Antibody variants against a Chloroflexota glyoxalase

The antibody Fv considered here covers a largely helical patch on a glyoxalase from Chloroflexota. Leucines, an alanine and a phenylalanine share this surface with glutamates and an arginine, and neighboring loops add polar side chains. Every structure and every verdict on binding here is computed, and none is measured.

Target sequence: MTSTIKYITFDCHNPLLLAEFWSAVLEYETENWPVIDGATSKPRDGGVPHIAFIKVPEAKTAKNRLHLDIQPVDGAMESEVERLVELGATRIDVFNEPSETWTVMNDPEGNEFCVLKPRFAES

Starting antibody: VH: QVQLQESGPGLVKPSQTLSLTCSFSGFSLSTLYMGVGWIRQPSGKGLEWLAHIYYDDEKNYNPSLKSRLTISKDTSKNQVSLKITSVTAADTAVYFCAHQTKAIKPFRMWGQGTLVTVSS VL: DIQMTQSTSSLSASVGDRVTITCRASQSIYTMLNWYQQKPGKAVKLLIYWTSNLQSGVPSRFSGSGSGTDYTLTISSLQQEDFATYFCQQHYSNALTFGQGTKLEIK

A model of the two together, with the target as the first chain:
């Protein structure tokens, strides 16, 4: 007997805002859970995991210890970063290591995530 | 950085068609979820949304004006156009275009506006 | 159509005051409400989106709150540059609508 990850859950202030943002980032589908003050962003093909957002009263006070790393499907990292800024993300920093480059960003509620180089650029 | 600029005729006679063009830079309508909207403001009055168009050619119109409005885009030129048919003095206003995204939806950046006067 | 009502058309205040501007929707809009600032001769500026999210570059003295049909914009300590007209706008419906505006004037 084993388990799968069904949800990656973020505590937040505005679940529907974050769900819509991440759905635009990932081309996922947004589902509102108004009874529990929550929302999800889920793959359109019915796959897992989903990203869930649950309203909580406490504010974010420190850097998250879990970050999402995303990889552009069909474009350059910089073009994706520019698109995400227009969708409500904030550019934080760019890292250039000998073998890798990535950009650190915040989502609309300050959750840190990284944008990597496209997969095909690594070959 | 996003910039938008409206252009229009300045003066239009009643019953004619008003044509407006929004030229923009800093984003493209070939980019997923990008969009442009039109808002107007009669002198001394509030803001009225007219229409918007998104990257995928989805269009929405103000229901009270829908029969007179046509919005279109030219993605290669970074332009969005709005036409208003059968204008009257009630269409005299400053016309703004603004950058909007499909998912998050606020008008994040606005043009300076262009005055259109409908007068004999 | 969803009607947005800003019951106060004009509000007088002094520099340093705490100012609250209200906006009511004719039906629930599920926090899908934005606030804009307009000064004469200037482009309209987004302040707050989705009720409480501060747009980049907007001073932290601006804040927003609300739920259901009732929403507020608060300026915690009014500055000289904040005298302007403020509009709320809902985006829950595809037929976007603005409030009538609240003009904030020097007392």
């Amino acid at each position: 007997m084993t388990s799968t990850i069904k949800y990656i859950t973020f505590d937040c202030h505005n679940p529907l805002l974050l769900a819509e943002f991440w759905s635009a980032v990932l081309e996922y589908e947004t589902e509102n859970w108004p009874v529990i003050d929550g929302a999800t962003s889920k793959p359109r093909d019915g796959g897992v995991p989903h990203i869930a957002f649950i309203k909580v009263p406490e504010a974010k006070t420190a850097k998250n210890r879990l970050h999402l790393d995303i990889q552009p499907v069909d474009g350059a990292m910089e073009s994706e970063v520019e698109r995400l800024v227009e969708l409500g993300a904030t550019r934080i920093d760019v890292f250039n290591e000998p073998s890798e480059t990535w950009t650190v960003m915040n989502d609309p509620e300050g959750n840190e995530f990284c944008v990597l180089k496209p997969r095909f650029a690594e070959s | 950085q996003v910039q938008l600029q409206e252009s229009g005729p300045g003066l239009v006679k009643p019953s004619q068609t008003l044509s407006l063009t929004c030229s923009f830079s800093g984003f493209s309508l070939s980019t997923l979820y990008m969009g442009v909207g039109w808002i107007r403001q009669p002198s001394g009055k509030g803001l009225e949304w007219l229409a918007h168009i998104y990257y995928d050619d989805e269009k929405n119109y103000n229901p009270s004006l829908k029969s007179r409005l046509t919005i279109s885009k030219d993605t290669s030129k970074n332009q969005v156009s709005l036409k208003i048919t059968s204008v009257t003095a009630a269409d005299t206003a400053v016309y703004f275009c603004a950058h909007q995204t499909k998912a998050i939806k606020p008008f994040r950046m606005w043009g300076q506006g262009t005055l259109v006067t409908v007068s004999s | 159509d969803i009607q947005m009502t800003q019951s106060t058309s004009s509000l007088s205040a002094s520099v340093g005051d705490r100012v609250t501007i209200t906006c009511r929707a004719s039906q629930s809009i599920y926090t899908m409400l934005n606030w804009y600032q307009q000064k004469p001769g200037k482009a309209v500026k987004l302040l707050i989106y989705w009720t409480s999210n501060l747009q980049s570059g907007v001073p932290s003295r601006f804040s927003g709150s609300g739920s259901g049909t009732d929403y507020t914009l608060t300026i915690s300590s009014l500055q000289q540059e904040d005298f302007a007209t403020y509009f709320c706008q809902q985006h829950y419906s595809n037929a976007l609508t603005f409030g009538q505006g609240t003009k904030l004037e020097i007392k």

Numbering runs sequentially along each chain and follows no antibody scheme. Each round makes one or more swaps in the baseline, the best design so far.

Light-chain W50 rests against target L16, L17 and E20, with a backbone hydrogen bond to target N14. What happens with the smaller ring of W50F? Predicted affinity falls. Phenylalanine keeps all those contacts except E20, while heavy-chain I104 also loses target E20 and heavy-chain R108 loses its salt bridge to target E86. The larger ring may help seat both chains.

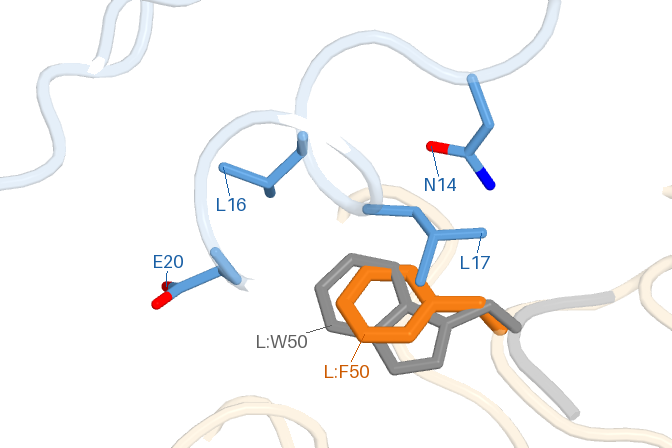
Light-chain W50F, with the old side chain gray, the new one orange, and target N14, L16, L17 and E20 blue. Dashes in these pictures mark polar contacts in a single prediction; the discussion ignores those that don't recur across predictions.

Light-chain N53 only grazes target N14, L17, P108 and E109. Does N53D matter? It scores far below the baseline, with no reliable bound arrangement. Repulsion between the new carboxylate and target E109 is a possible cause.

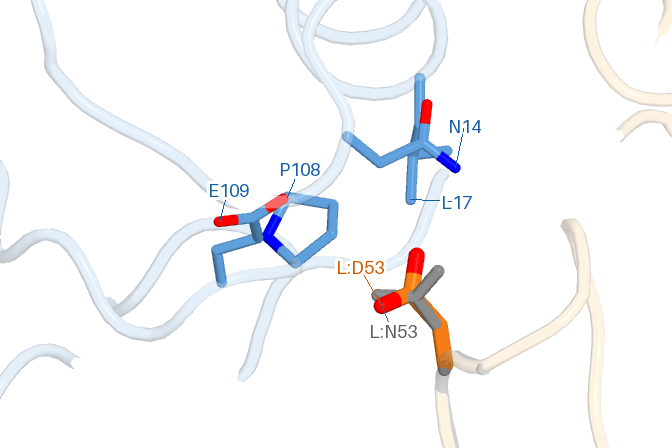
Light-chain N53D, overlaid on the baseline pose, near target N14, L17, P108 and E109.

Heavy-chain M34 lies against target E86 and L87. How does the more polar M34Q fare? The calculation strongly disfavors it and cannot place the antibody with confidence. An amide probably suits the neighboring leucine less well than methionine does.

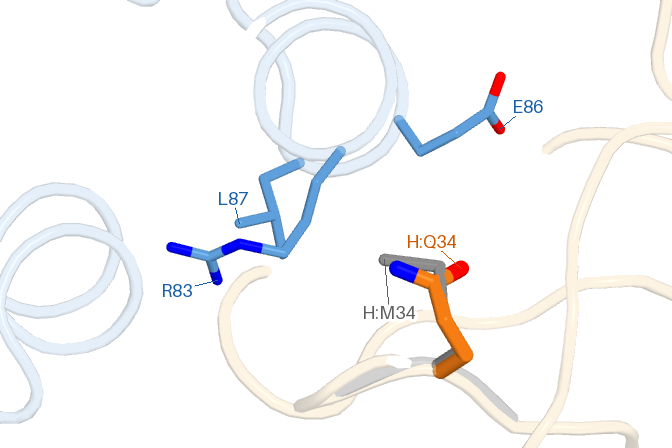
Heavy-chain M34Q, overlaid on the baseline pose, near target R83, E86 and L87.

Heavy-chain Y33 contacts target A24. What does Y33L do beside that small nonpolar residue? Predicted affinity falls steeply, and the pose becomes uncertain. A hydrophobic side chain alone is apparently not enough here.

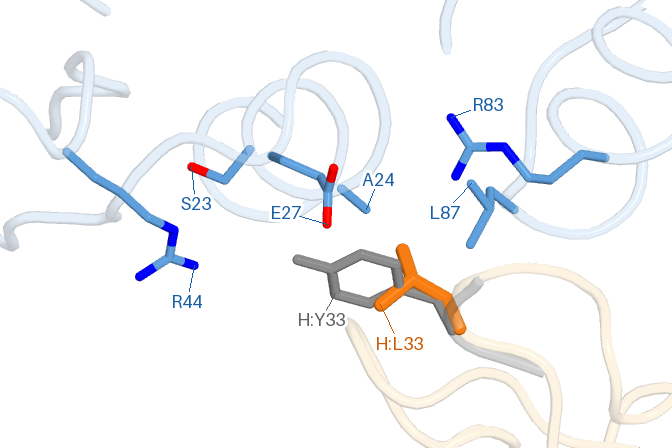
Heavy-chain Y33L, overlaid on the baseline pose, near target A24, E27, R83 and L87.

Heavy-chain H99 hydrogen-bonds to target E86. What about H99Q, which offers another hydrogen-bond donor? It scores far below the baseline and yields no trustworthy pose. The bond may depend on the geometry of the histidine ring.

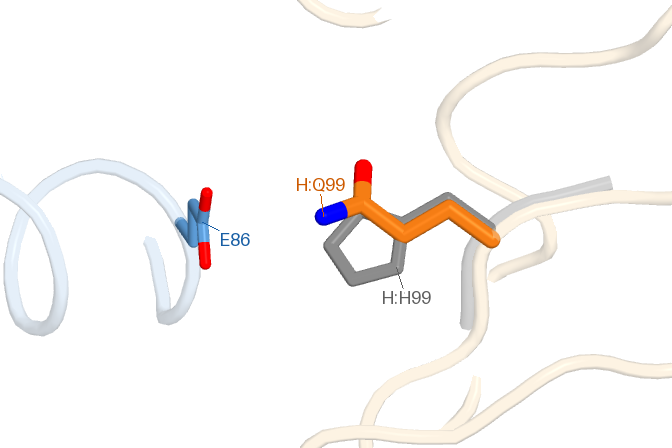
Heavy-chain H99Q beside target E86.

Back at heavy-chain Y33, still against target A24, what does the positive charge of Y33R bring? This swap is heavily disfavored by the calculation, which finds no convincing placement. Nearby target R83 may repel a second arginine.

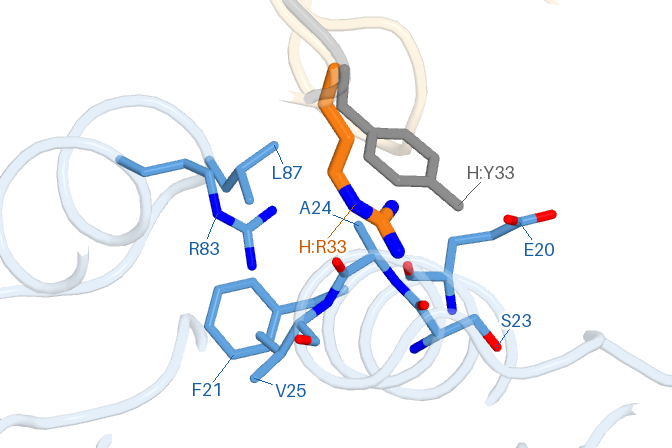
Heavy-chain Y33R, overlaid on the baseline pose, near target E20, A24, R83 and L87.

Heavy-chain L32 touches target E27 and R83, which carry opposite charges. Which way does L32K go? Predicted affinity rises, and the swap joins the baseline. Lysine stays against E27, adds a salt bridge to it and leaves R83. The charge pair likely explains the gain, which comes even though light-chain W50 loses its backbone bond to target N14.

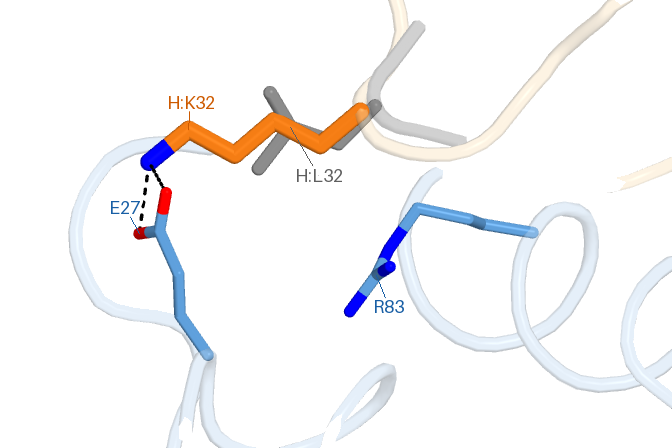
Heavy-chain L32K with target E27 and R83.

What if heavy-chain Y33, the neighbor of target A24, turns acidic through Y33E? The variant scores above the baseline and replaces it. Glutamate contacts both A24 and target L87. Heavy-chain M34 now reaches target R83, heavy-chain T101 reaches target E86, and heavy-chain R108 hydrogen-bonds to the backbone of L87, suggesting a closer fit. Attraction toward R83 could explain why glutamate beats arginine, though no salt bridge appears and charge does not account for the leucine result.

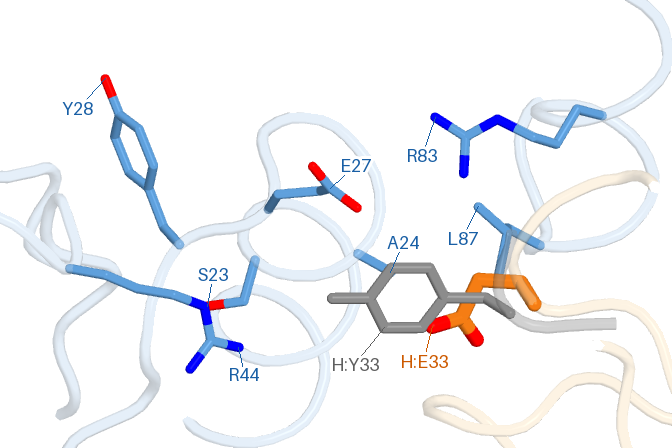
Heavy-chain Y33E among target A24, E27, R44, R83 and L87.

Light-chain W50 still covers target L16, L17 and E20. How does W50Y, a ring with a hydroxyl, compare? It is disfavored by the calculation. Tyrosine keeps both leucines and meets target N14 through packing and a backbone hydrogen bond, but it gives up E20, and heavy-chain I104 loses target L87. As with phenylalanine, the ring seems too small to span the site.

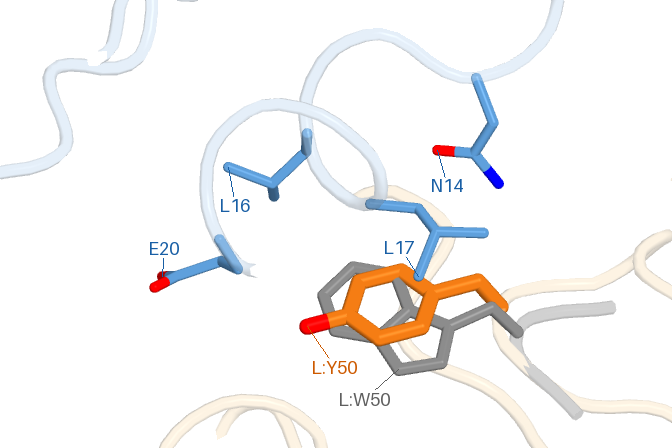
Light-chain W50Y with target N14, L16, L17 and E20.

Light-chain Y30 has no consistent target contact, while light-chain S52 hydrogen-bonds to target H13. What comes of Y30V and S52D together? The calculation favors the pair, and both are carried forward. Valine just brushes target L16, and aspartate keeps the bond to H13. A carboxylate may be the better partner for histidine, but this round cannot assign credit to either swap.

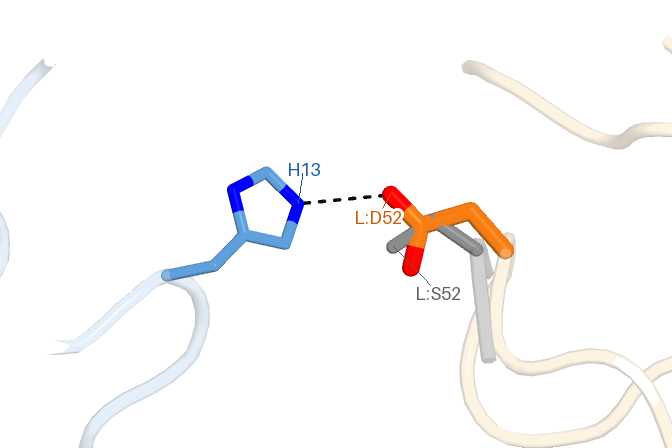
Light-chain S52D beside target H13.

Heavy-chain M34 now sits against target R83 and E86, and heavy-chain A103 skims target E20 and A24. What do two lysines, M34K and A103K, do? Predicted affinity falls sharply. Heavy-chain K34 forms a salt bridge with E86 but lacks methionine's packing, while heavy-chain K103 lies along target E20, S23 and A24, close to the like charge of target R44. Heavy-chain H99 gains packing against E86, and heavy-chain T31 loses R83. From this round alone, either lost packing or repulsion could be responsible.

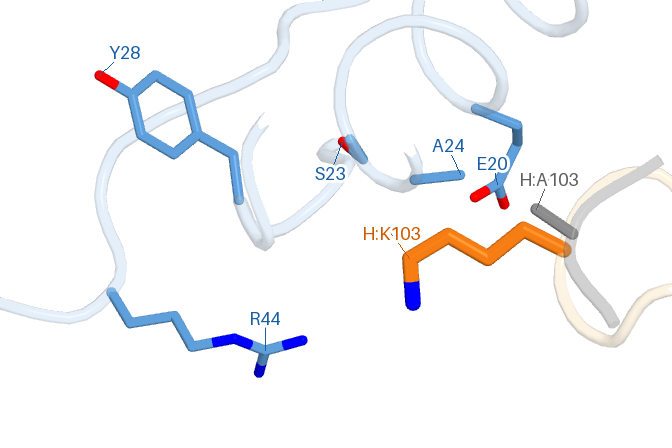
Heavy-chain A103K with target E20, S23, A24 and R44.

Heavy-chain T101 contacts target E86 and L87, and heavy-chain I104 nestles among target L17, E20, F21 and L87. What follows from T101R with I104V? The pair scores far below the baseline, leaving no dependable pose. Arginine may crowd its site, or valine may underfill its own; the effects cannot be separated.

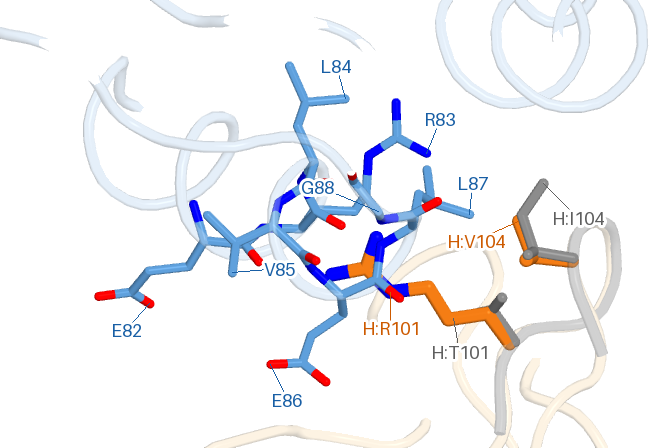
Heavy-chain T101R and I104V, overlaid on the baseline pose, near target R83, E86, L87 and G88.

Light-chain W50 spans target L16, L17 and E20, and light-chain N53 lightly touches target L17 and P108. What if W50Y comes with N53T? Predicted affinity falls. Threonine settles against L17, while tyrosine again trades E20 for target N14 and heavy-chain I104 loses target L87. The added contact apparently does not repay the loss of tryptophan.

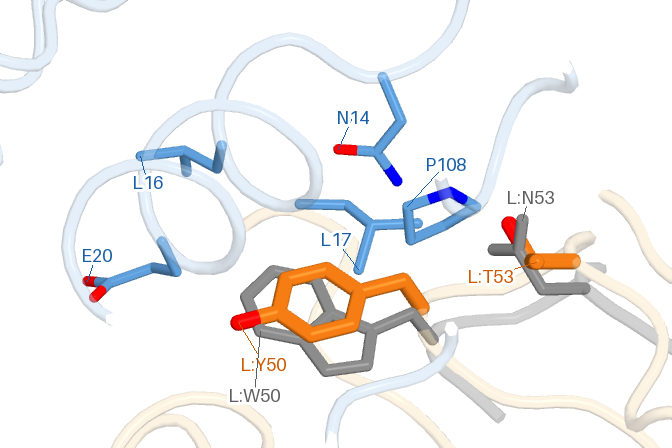
Light-chain W50Y and N53T with target N14, L16, L17, E20 and P108.

And how does light-chain W50Y fare alone in this baseline, where tryptophan has those same partners? It scores below the baseline. Tyrosine makes the backbone bond to target N14 and lies against N14 and target L17, but target L16 and E20 drop away. The swap is costly without N53T too, probably because it covers less of the helix.

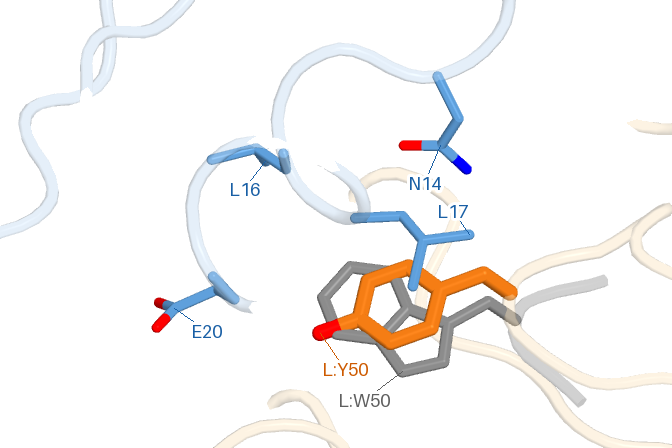
Light-chain W50Y among target N14, L16, L17 and E20.

Heavy-chain T101 adjoins target E86 and L87. What does the larger, nonpolar T101L offer? The calculation strongly disfavors it and settles on no clear pose. Both variants that enlarge this residue fare badly, which suggests limited room, although both also remove its hydroxyl.

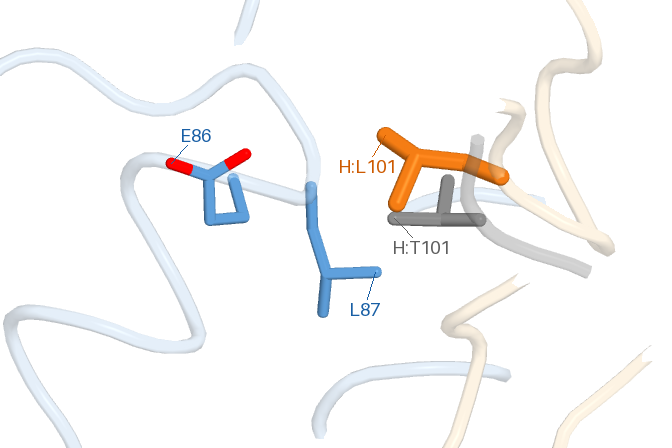
Heavy-chain T101L with target E86 and L87.

Heavy-chain A103 hardly reaches target E20 and A24. What does A103K do by itself? Predicted affinity is essentially unchanged, so the baseline keeps alanine. Lysine again lies along target E20, S23 and A24 near target R44, and packing may offset repulsion. This points to heavy-chain M34K, alone or in combination, as the likely trouble in the earlier lysine pair.

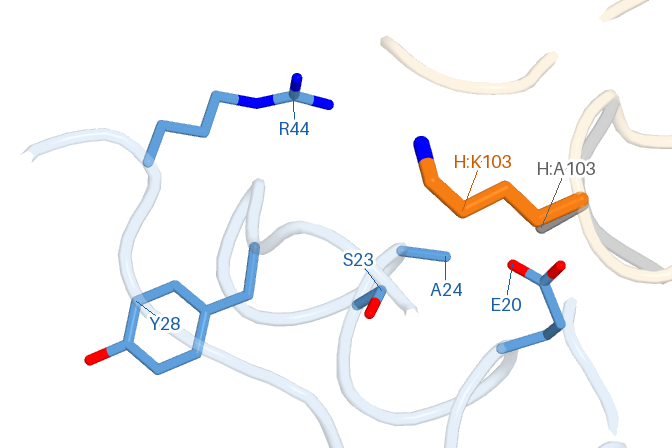
Heavy-chain A103K beside target E20, S23, A24 and R44.

Heavy-chain T31 leans on target R83. Does removing a methyl group with T31S make a difference? The variant scores below the baseline. Serine scarcely reaches R83, so the methyl probably supplies useful packing.

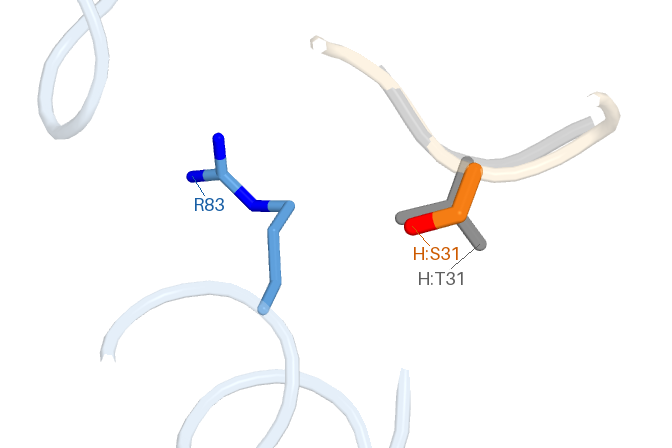
Heavy-chain T31S beside target R83.

The best design overall carries heavy-chain L32K and Y33E with light-chain Y30V and S52D. It scores far above the start, and its interface is predicted with confidence.

Final antibody: VH: QVQLQESGPGLVKPSQTLSLTCSFSGFSLSTKEMGVGWIRQPSGKGLEWLAHIYYDDEKNYNPSLKSRLTISKDTSKNQVSLKITSVTAADTAVYFCAHQTKAIKPFRMWGQGTLVTVSS VL: DIQMTQSTSSLSASVGDRVTITCRASQSIVTMLNWYQQKPGKAVKLLIYWTDNLQSGVPSRFSGSGSGTDYTLTISSLQQEDFATYFCQQHYSNALTFGQGTKLEIK

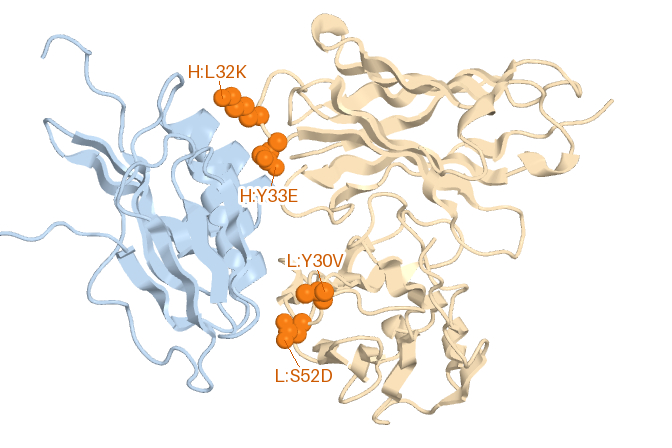
The whole final complex, with the target pale blue, the antibody pale orange, and side chains that differ from the start as orange spheres.

So what does this target want from a binder? In the first heavy-chain binding loop, the predictions favor threonine at 31 against target R83, lysine at 32 paired with target E27, glutamate at 33 against target A24 and L87, and methionine at 34 across target R83 and E86. In the third loop, they favor keeping heavy-chain H99 bonded to E86, with the compact heavy-chain T101 alongside. Heavy-chain R108 adds a salt bridge to E86 and heavy-chain I104 fills the largely nonpolar patch, though neither is tested alone.

On the light chain, the predictions favor tryptophan at 50 across target L16, L17 and E20, and aspartate at 52 bonded to target H13, tested only together with valine at 30. They argue against smaller rings at light-chain 50, aspartate at light-chain 53, leucine or arginine at heavy-chain 33, polar replacements at heavy-chain 34, and extra bulk at heavy-chain 101. A new hydrogen bond or salt bridge is no guarantee of higher predicted affinity when existing packing is lost along the way.